Researcher: The target is a Tox-REase-7 domain-containing protein from Actinomycetes, possibly a single domain of it.

Target sequence: MAGVRAAGTTGESLAGIVKNTTRIPSASGKAAYRIPDELNSSVLGEVKNVGSLGYSSQIRDFHTYAVTNDLEFVLYVRPSTVFRGQLAQLEKYGGVTRVDVPGL

Starting nanobody, numbered sequentially: QVQLVESGGGLVQAGGSLRLSCAASRSISRRLVVGWYRQAPGKQRELVADISSKGSTNYADSVKGRFTIARDNAKNTAYLQMNSLKPEDTAVYYCNAHAYLLPDGDLWGQGTQVTVSS

Modeller: All structures and outcomes here are computed predictions, with no binding measured.

Researcher: In the binder's CDR3, Y100 rests on target Q89, L90 and Y93, and L102 on H63, T64 and V67. Would Y100K+L102F strengthen the grip?

Modeller: No, the predicted grip weakens, and no reliable pose emerges. Charge beside a nonpolar patch or extra bulk at 102 could be responsible. The starting design remains our template.

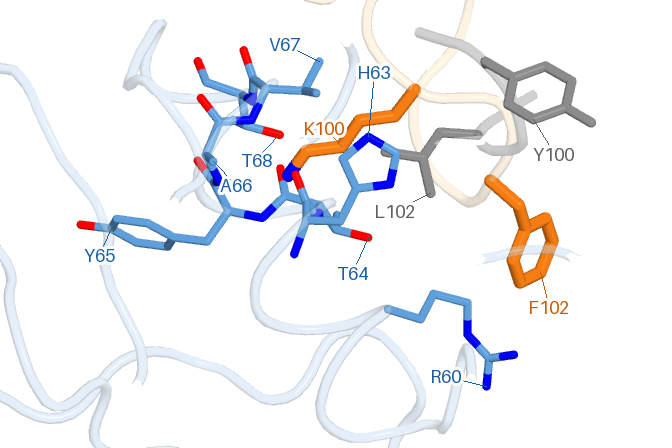
Y100K+L102F is laid onto the earlier pose near target H63, T64 and V67, with old side chains gray, new ones orange and target residues blue. Throughout, dashed lines are the polar contacts of just the one model drawn; some don't hold up in repeat predictions, and the text doesn't count them.

Researcher: Binder V33, S56 and D104 make no stable contacts. Briefly, V33I+S56V+D104E and binding?

Modeller: Predicted to improve, so this becomes the template. I33 meets target Y93, V56 grazes K92 and Y93, and E104 lies against T64 and forms a salt bridge with R60. Target R60 also gains packing from binder L102 and a hydrogen bond from the L101 backbone. Longer reach and added nonpolar surface may both help, but no mutation is isolated.

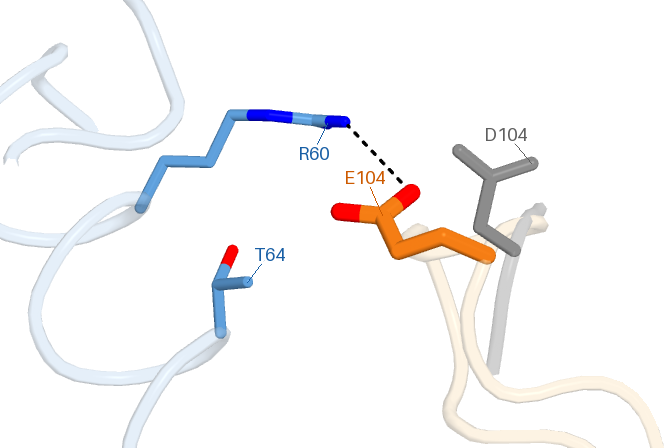
D104E is shown with target R60 and T64.

Researcher: Binder Y100 covers target Q89, L90 and Y93, while P103 brushes R60. Which way does Y100S+P103T shift affinity?

Modeller: Neither way; predicted affinity is about unchanged, and the template stays. S100 only skims target H63 and L90, T103 has no lasting contact, and the L101 backbone bond to R60 disappears. The contacts don't explain why these losses cost so little.

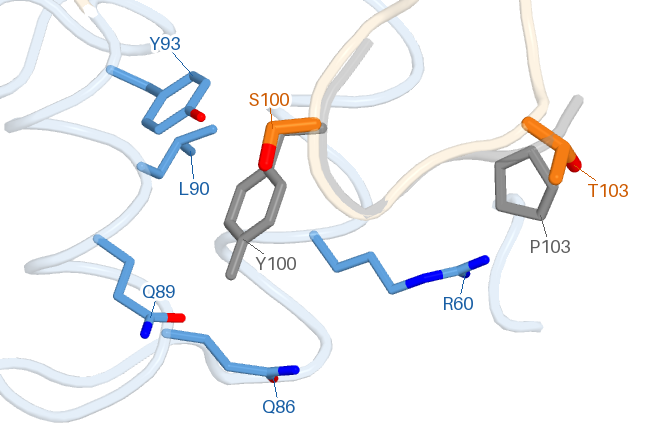
Y100S+P103T is shown with target R60, Q89, L90 and Y93.

Researcher: R31, in the binder's CDR1, lies against target L71 and E72, hydrogen-bonding to the L71 backbone and forming a salt bridge with E72. Does R31H sacrifice binding strength?

Modeller: No, predicted strength improves greatly, giving a new template. H31 nestles against A66 and V67 on the target's helix and hydrogen-bonds to the backbones of L71 and G95. Binder S29 gains a hydrogen bond to target D70. The compact ring probably suits this spot by combining packing with polar atoms placed to meet the backbone.

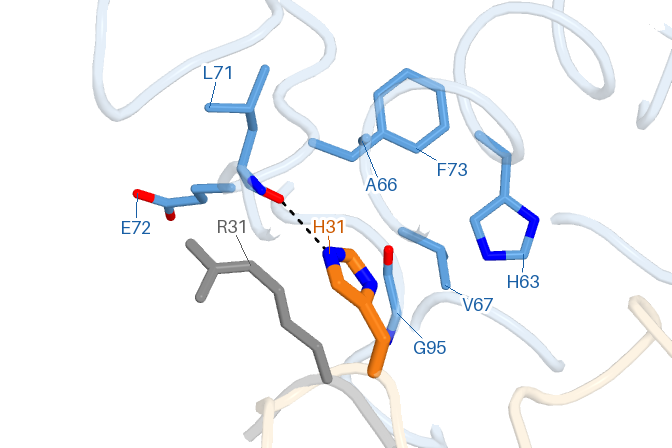
R31H is shown with target A66, V67, L71, E72 and G95.

Researcher: Binder L102 contacts target R60, H63 and V67. How should L102T rank against the template?

Modeller: About level in predicted binding, so leucine stays. T102 keeps only V67. Threonine's methyl group may preserve enough nonpolar contact there.

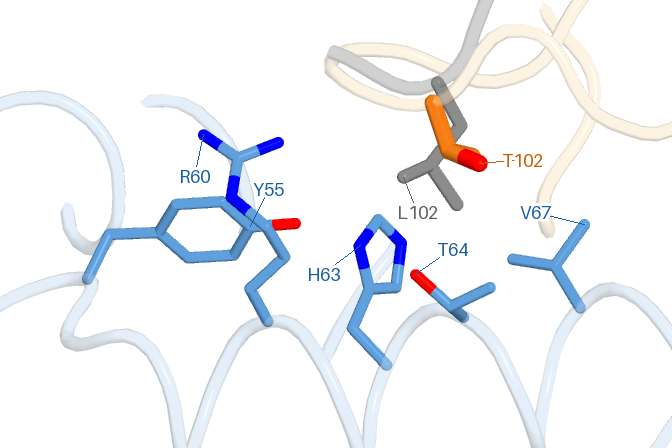
L102T is shown with target R60, H63, T64 and V67.

Researcher: I33, in the binder's CDR1, lightly touches target Y93. Would I33Y strengthen the grip?

Modeller: No, the modelled grip weakens, and we keep isoleucine. Y33 does pack against Y93, so the contacts don't explain the loss. The larger ring may be awkward to accommodate.

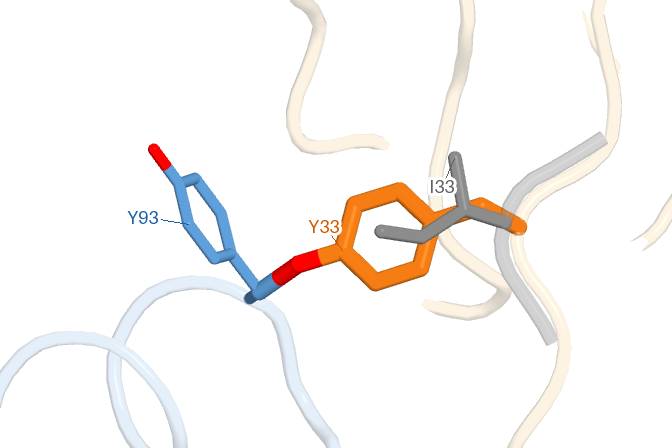
I33Y is shown with target Y93.

Researcher: Binder L101 sits against target Y55 and Q86, and L102 against R60, H63 and V67. What does L101V+L102H do to binding?

Modeller: It is predicted to impair it severely, so both leucines stay. V101 retains only Y55, and H102 has no stable contact. Shorter reach at 101 and a polar ring at 102 could each undermine the loop's fit.

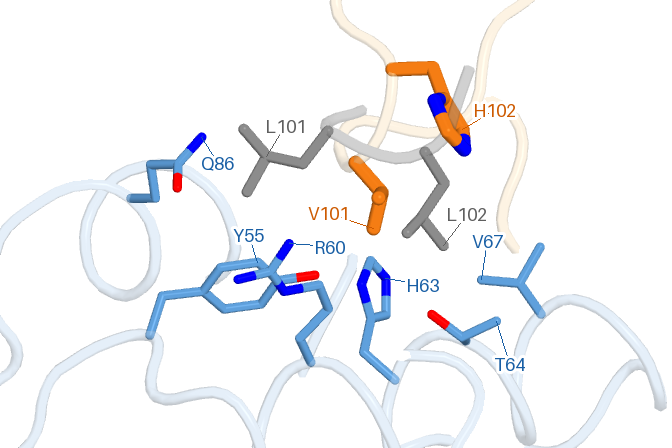
L101V+L102H is shown with target Y55, R60, H63, V67 and Q86.

Researcher: Starting again from binder L101 on target Y55 and Q86, which way does L101Y move affinity?

Modeller: Downward; affinity is expected to drop, and the template stands. Y101 keeps those partners, reaches L90, and hydrogen-bonds to the Q86 backbone, while its own backbone bonds to R60. However, binder Y100 loses target Q89. The bigger ring may displace its neighbor, so added contacts need not mean a better fit.

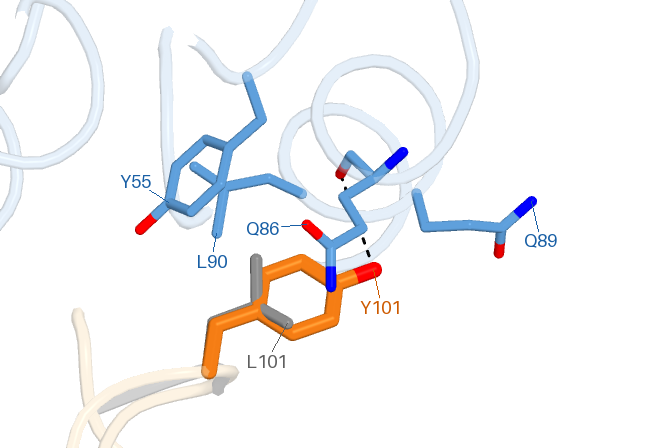
L101Y is shown with target Y55, Q86, Q89 and L90.

Researcher: S53, in the binder's CDR2, grazes target Y93 and G94, and A99 in CDR3 touches V67. Does S53L+A99I sacrifice strength?

Modeller: Yes, predicted strength falls, so neither is kept. L53 makes no lasting contact, I99 still meets just V67, and binder R30 picks up target L71. One or both positions may prefer a small side chain.

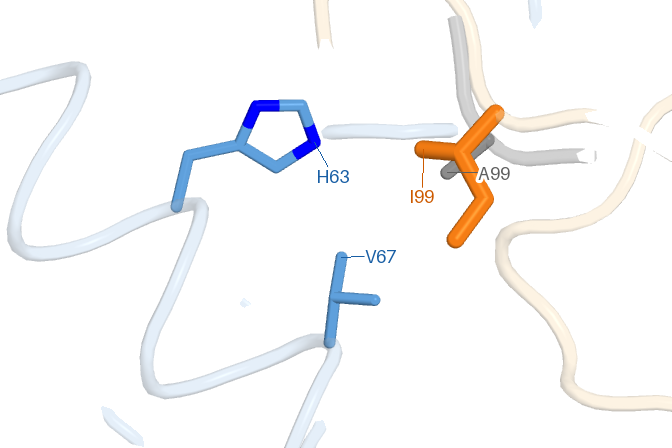
A99I is shown with target H63 and V67.

Researcher: Binder R30 forms a salt bridge with target E72, Y100 lies on Q89, L90 and Y93, and L101 on Y55 and Q86. Where does R30T+Y100H+L101I rank?

Modeller: Far below the template in predicted binding, so it is dropped. H100 and I101 keep the same partners, while T30 loses E72. The missing salt bridge is a plausible cause, though altered shapes in CDR3 could also matter.

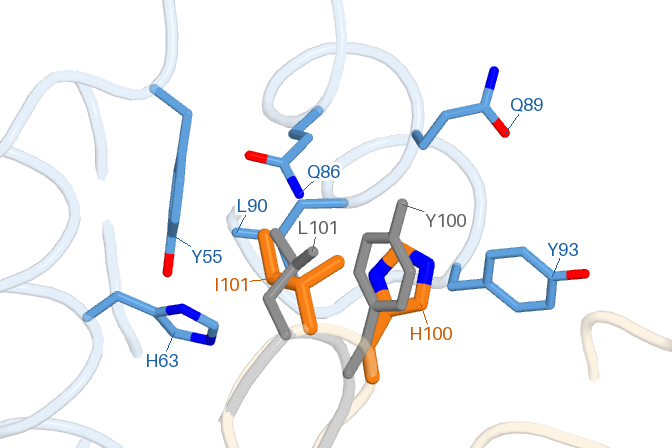
Y100H+L101I is shown with target Y55, Q86, Q89, L90 and Y93.

Researcher: Binder R30 pairs with target E72, L101 meets Y55 and Q86, and L102 meets R60, H63 and V67. Would R30S+L101I+L102F tighten the grip?

Modeller: No, the predicted grip is much weaker, and the template stays. With no trustworthy pose, new contacts can't be read. Like the previous variant, this removes R30 and puts isoleucine at 101, which casts suspicion on both without separating them or clearing F102.

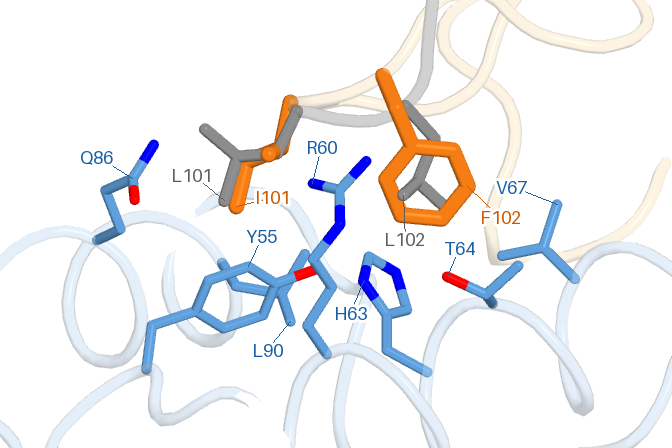
L101I+L102F is shown with target Y55, R60, H63, V67 and Q86.

Researcher: S52, in the binder's CDR2, touches target Y93 and hydrogen-bonds to its backbone. Briefly, S52M and binding?

Modeller: Predicted to suffer, so serine stays. M52 still packs against Y93, but the hydrogen bond is gone. Methionine lacks the hydroxyl, and its extra nonpolar surface apparently can't compensate.

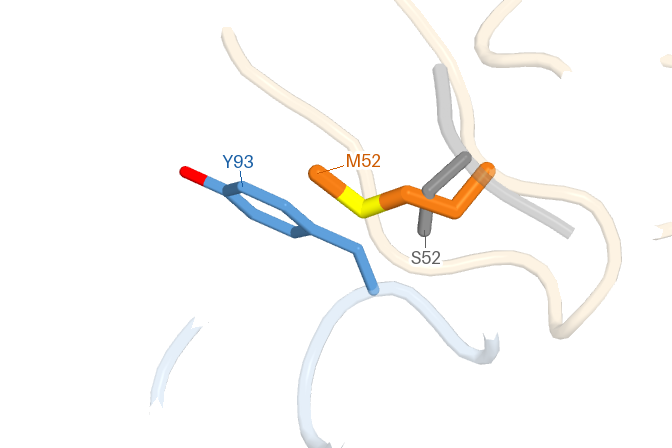
S52M is shown with target Y93.

Researcher: Binder H31 contacts target A66 and V67 and bonds to the L71 and G95 backbones, while Y100 covers Q89, L90 and Y93. Which way does H31K+Y100T shift affinity?

Modeller: Sharply downward in the prediction, so the template is unchanged. No dependable pose is found. Since a variant with serine at 100 was tolerated, and histidine far outdid arginine at 31, losing H31 is the likelier cause, though it isn't isolated.

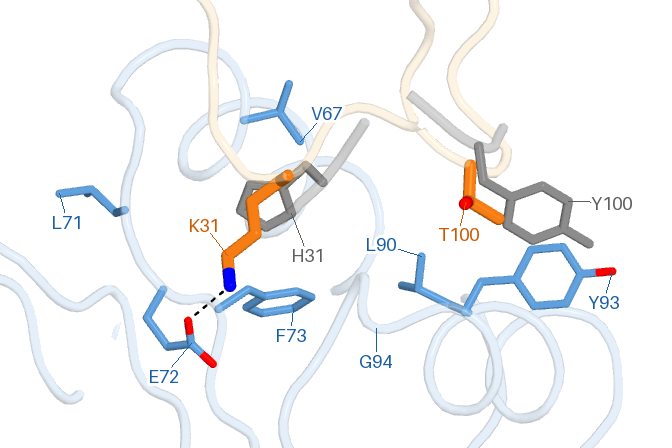
H31K+Y100T is shown with target V67, L71, L90 and Y93.

Researcher: G105 and D106, in the binder's CDR3, have no stable target contacts. Does G105F+D106T sacrifice strength?

Modeller: No, computed strength improves, and this is the new template. F105 lies across T64, V67 and T68 on the target's helix, while T106 makes no steady contact. The ring probably helps by covering valine and threonine methyl groups, though removing the charge at 106 may contribute.

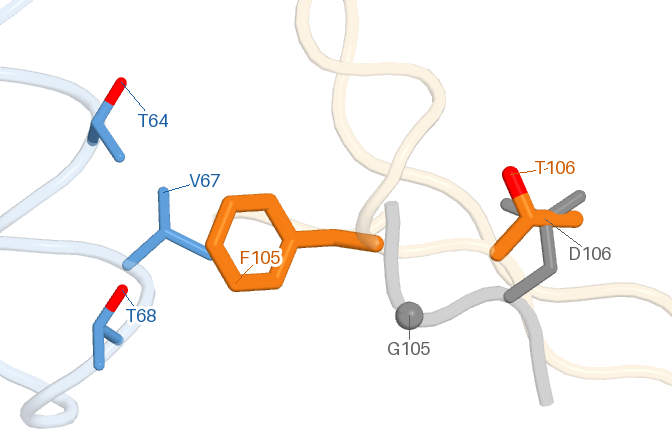
G105F+D106T is shown with target T64, V67 and T68.

Researcher: L32, in the binder's CDR1, has no lasting contact with the target. How does L32Y rank?

Modeller: Roughly level with the template in predicted binding, and it isn't adopted. Y32 and binder A99 both gain contact with target V67, while binder L102 loses T64. The gains and loss may offset each other.

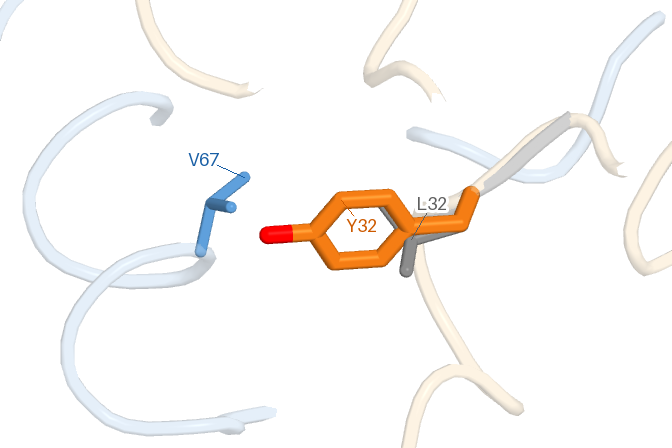
L32Y is shown with target V67.

Researcher: Binder L102 rests on target R60, H63, T64 and V67. Would L102D strengthen the grip?

Modeller: No, the predicted grip weakens greatly, and leucine stays. D102 only brushes T64 and V67, with no salt bridge to R60. The binder's L101 backbone loses its bond to R60 and F105 loses T64, although H31 gains packing on G95 and A99 on V67. Since threonine was tolerated, the likely problem is a charge against a partly nonpolar surface, more than reduced size.

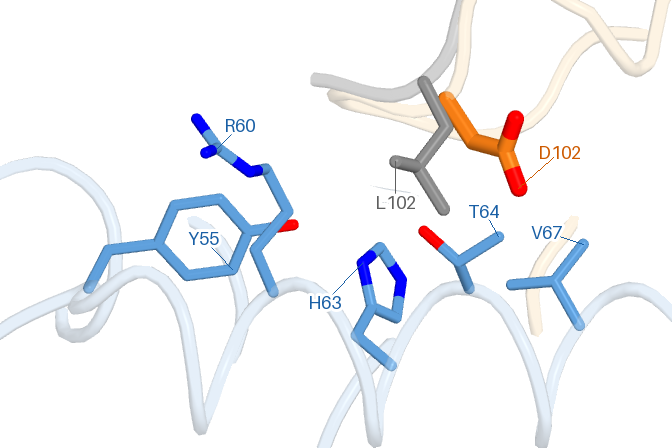
L102D is shown with target R60, H63, T64 and V67.

Researcher: Which design is best overall?

Modeller: The one carrying R31H+V33I+S56V+D104E+G105F+D106T. It is predicted to bind far better than the start, with a confidently modelled interface.

Final sequence: QVQLVESGGGLVQAGGSLRLSCAASRSISRHLIVGWYRQAPGKQRELVADISSKGVTNYADSVKGRFTIARDNAKNTAYLQMNSLKPEDTAVYYCNAHAYLLPEFTLWGQGTQVTVSS

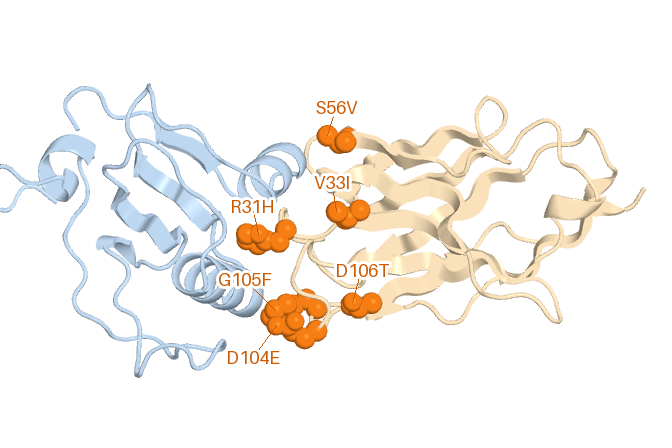
The whole final complex is shown with the target pale blue, the binder pale orange and side chains that differ from the start as orange spheres.

Researcher: What does this target want from a binder?

Modeller: The predictions favor nonpolar cover on the target's helix around T64, V67 and T68, supplied by binder L102 and F105, with leucine at 101 against Y55 and Q86. Histidine at 31 is the clearest single gain, pairing helix contact with bonds to the target's L71 and G95 backbones. Arginine at 30, beside target E72, looks worth keeping, though it was never changed alone.

Around target Y93, they favor small hydroxyl side chains at binder 52 and probably 53 for backbone hydrogen bonds, with aliphatic I33 and V56 alongside. Binder Y100 packs here too but appears less critical. E104 arrived with a gain, yet its salt bridge to target R60 isn't among the final contacts.

They disfavor aspartate at binder 102, long positive side chains at 31, methionine at 52, and tyrosine at 33 or 101, even where that ring adds contacts.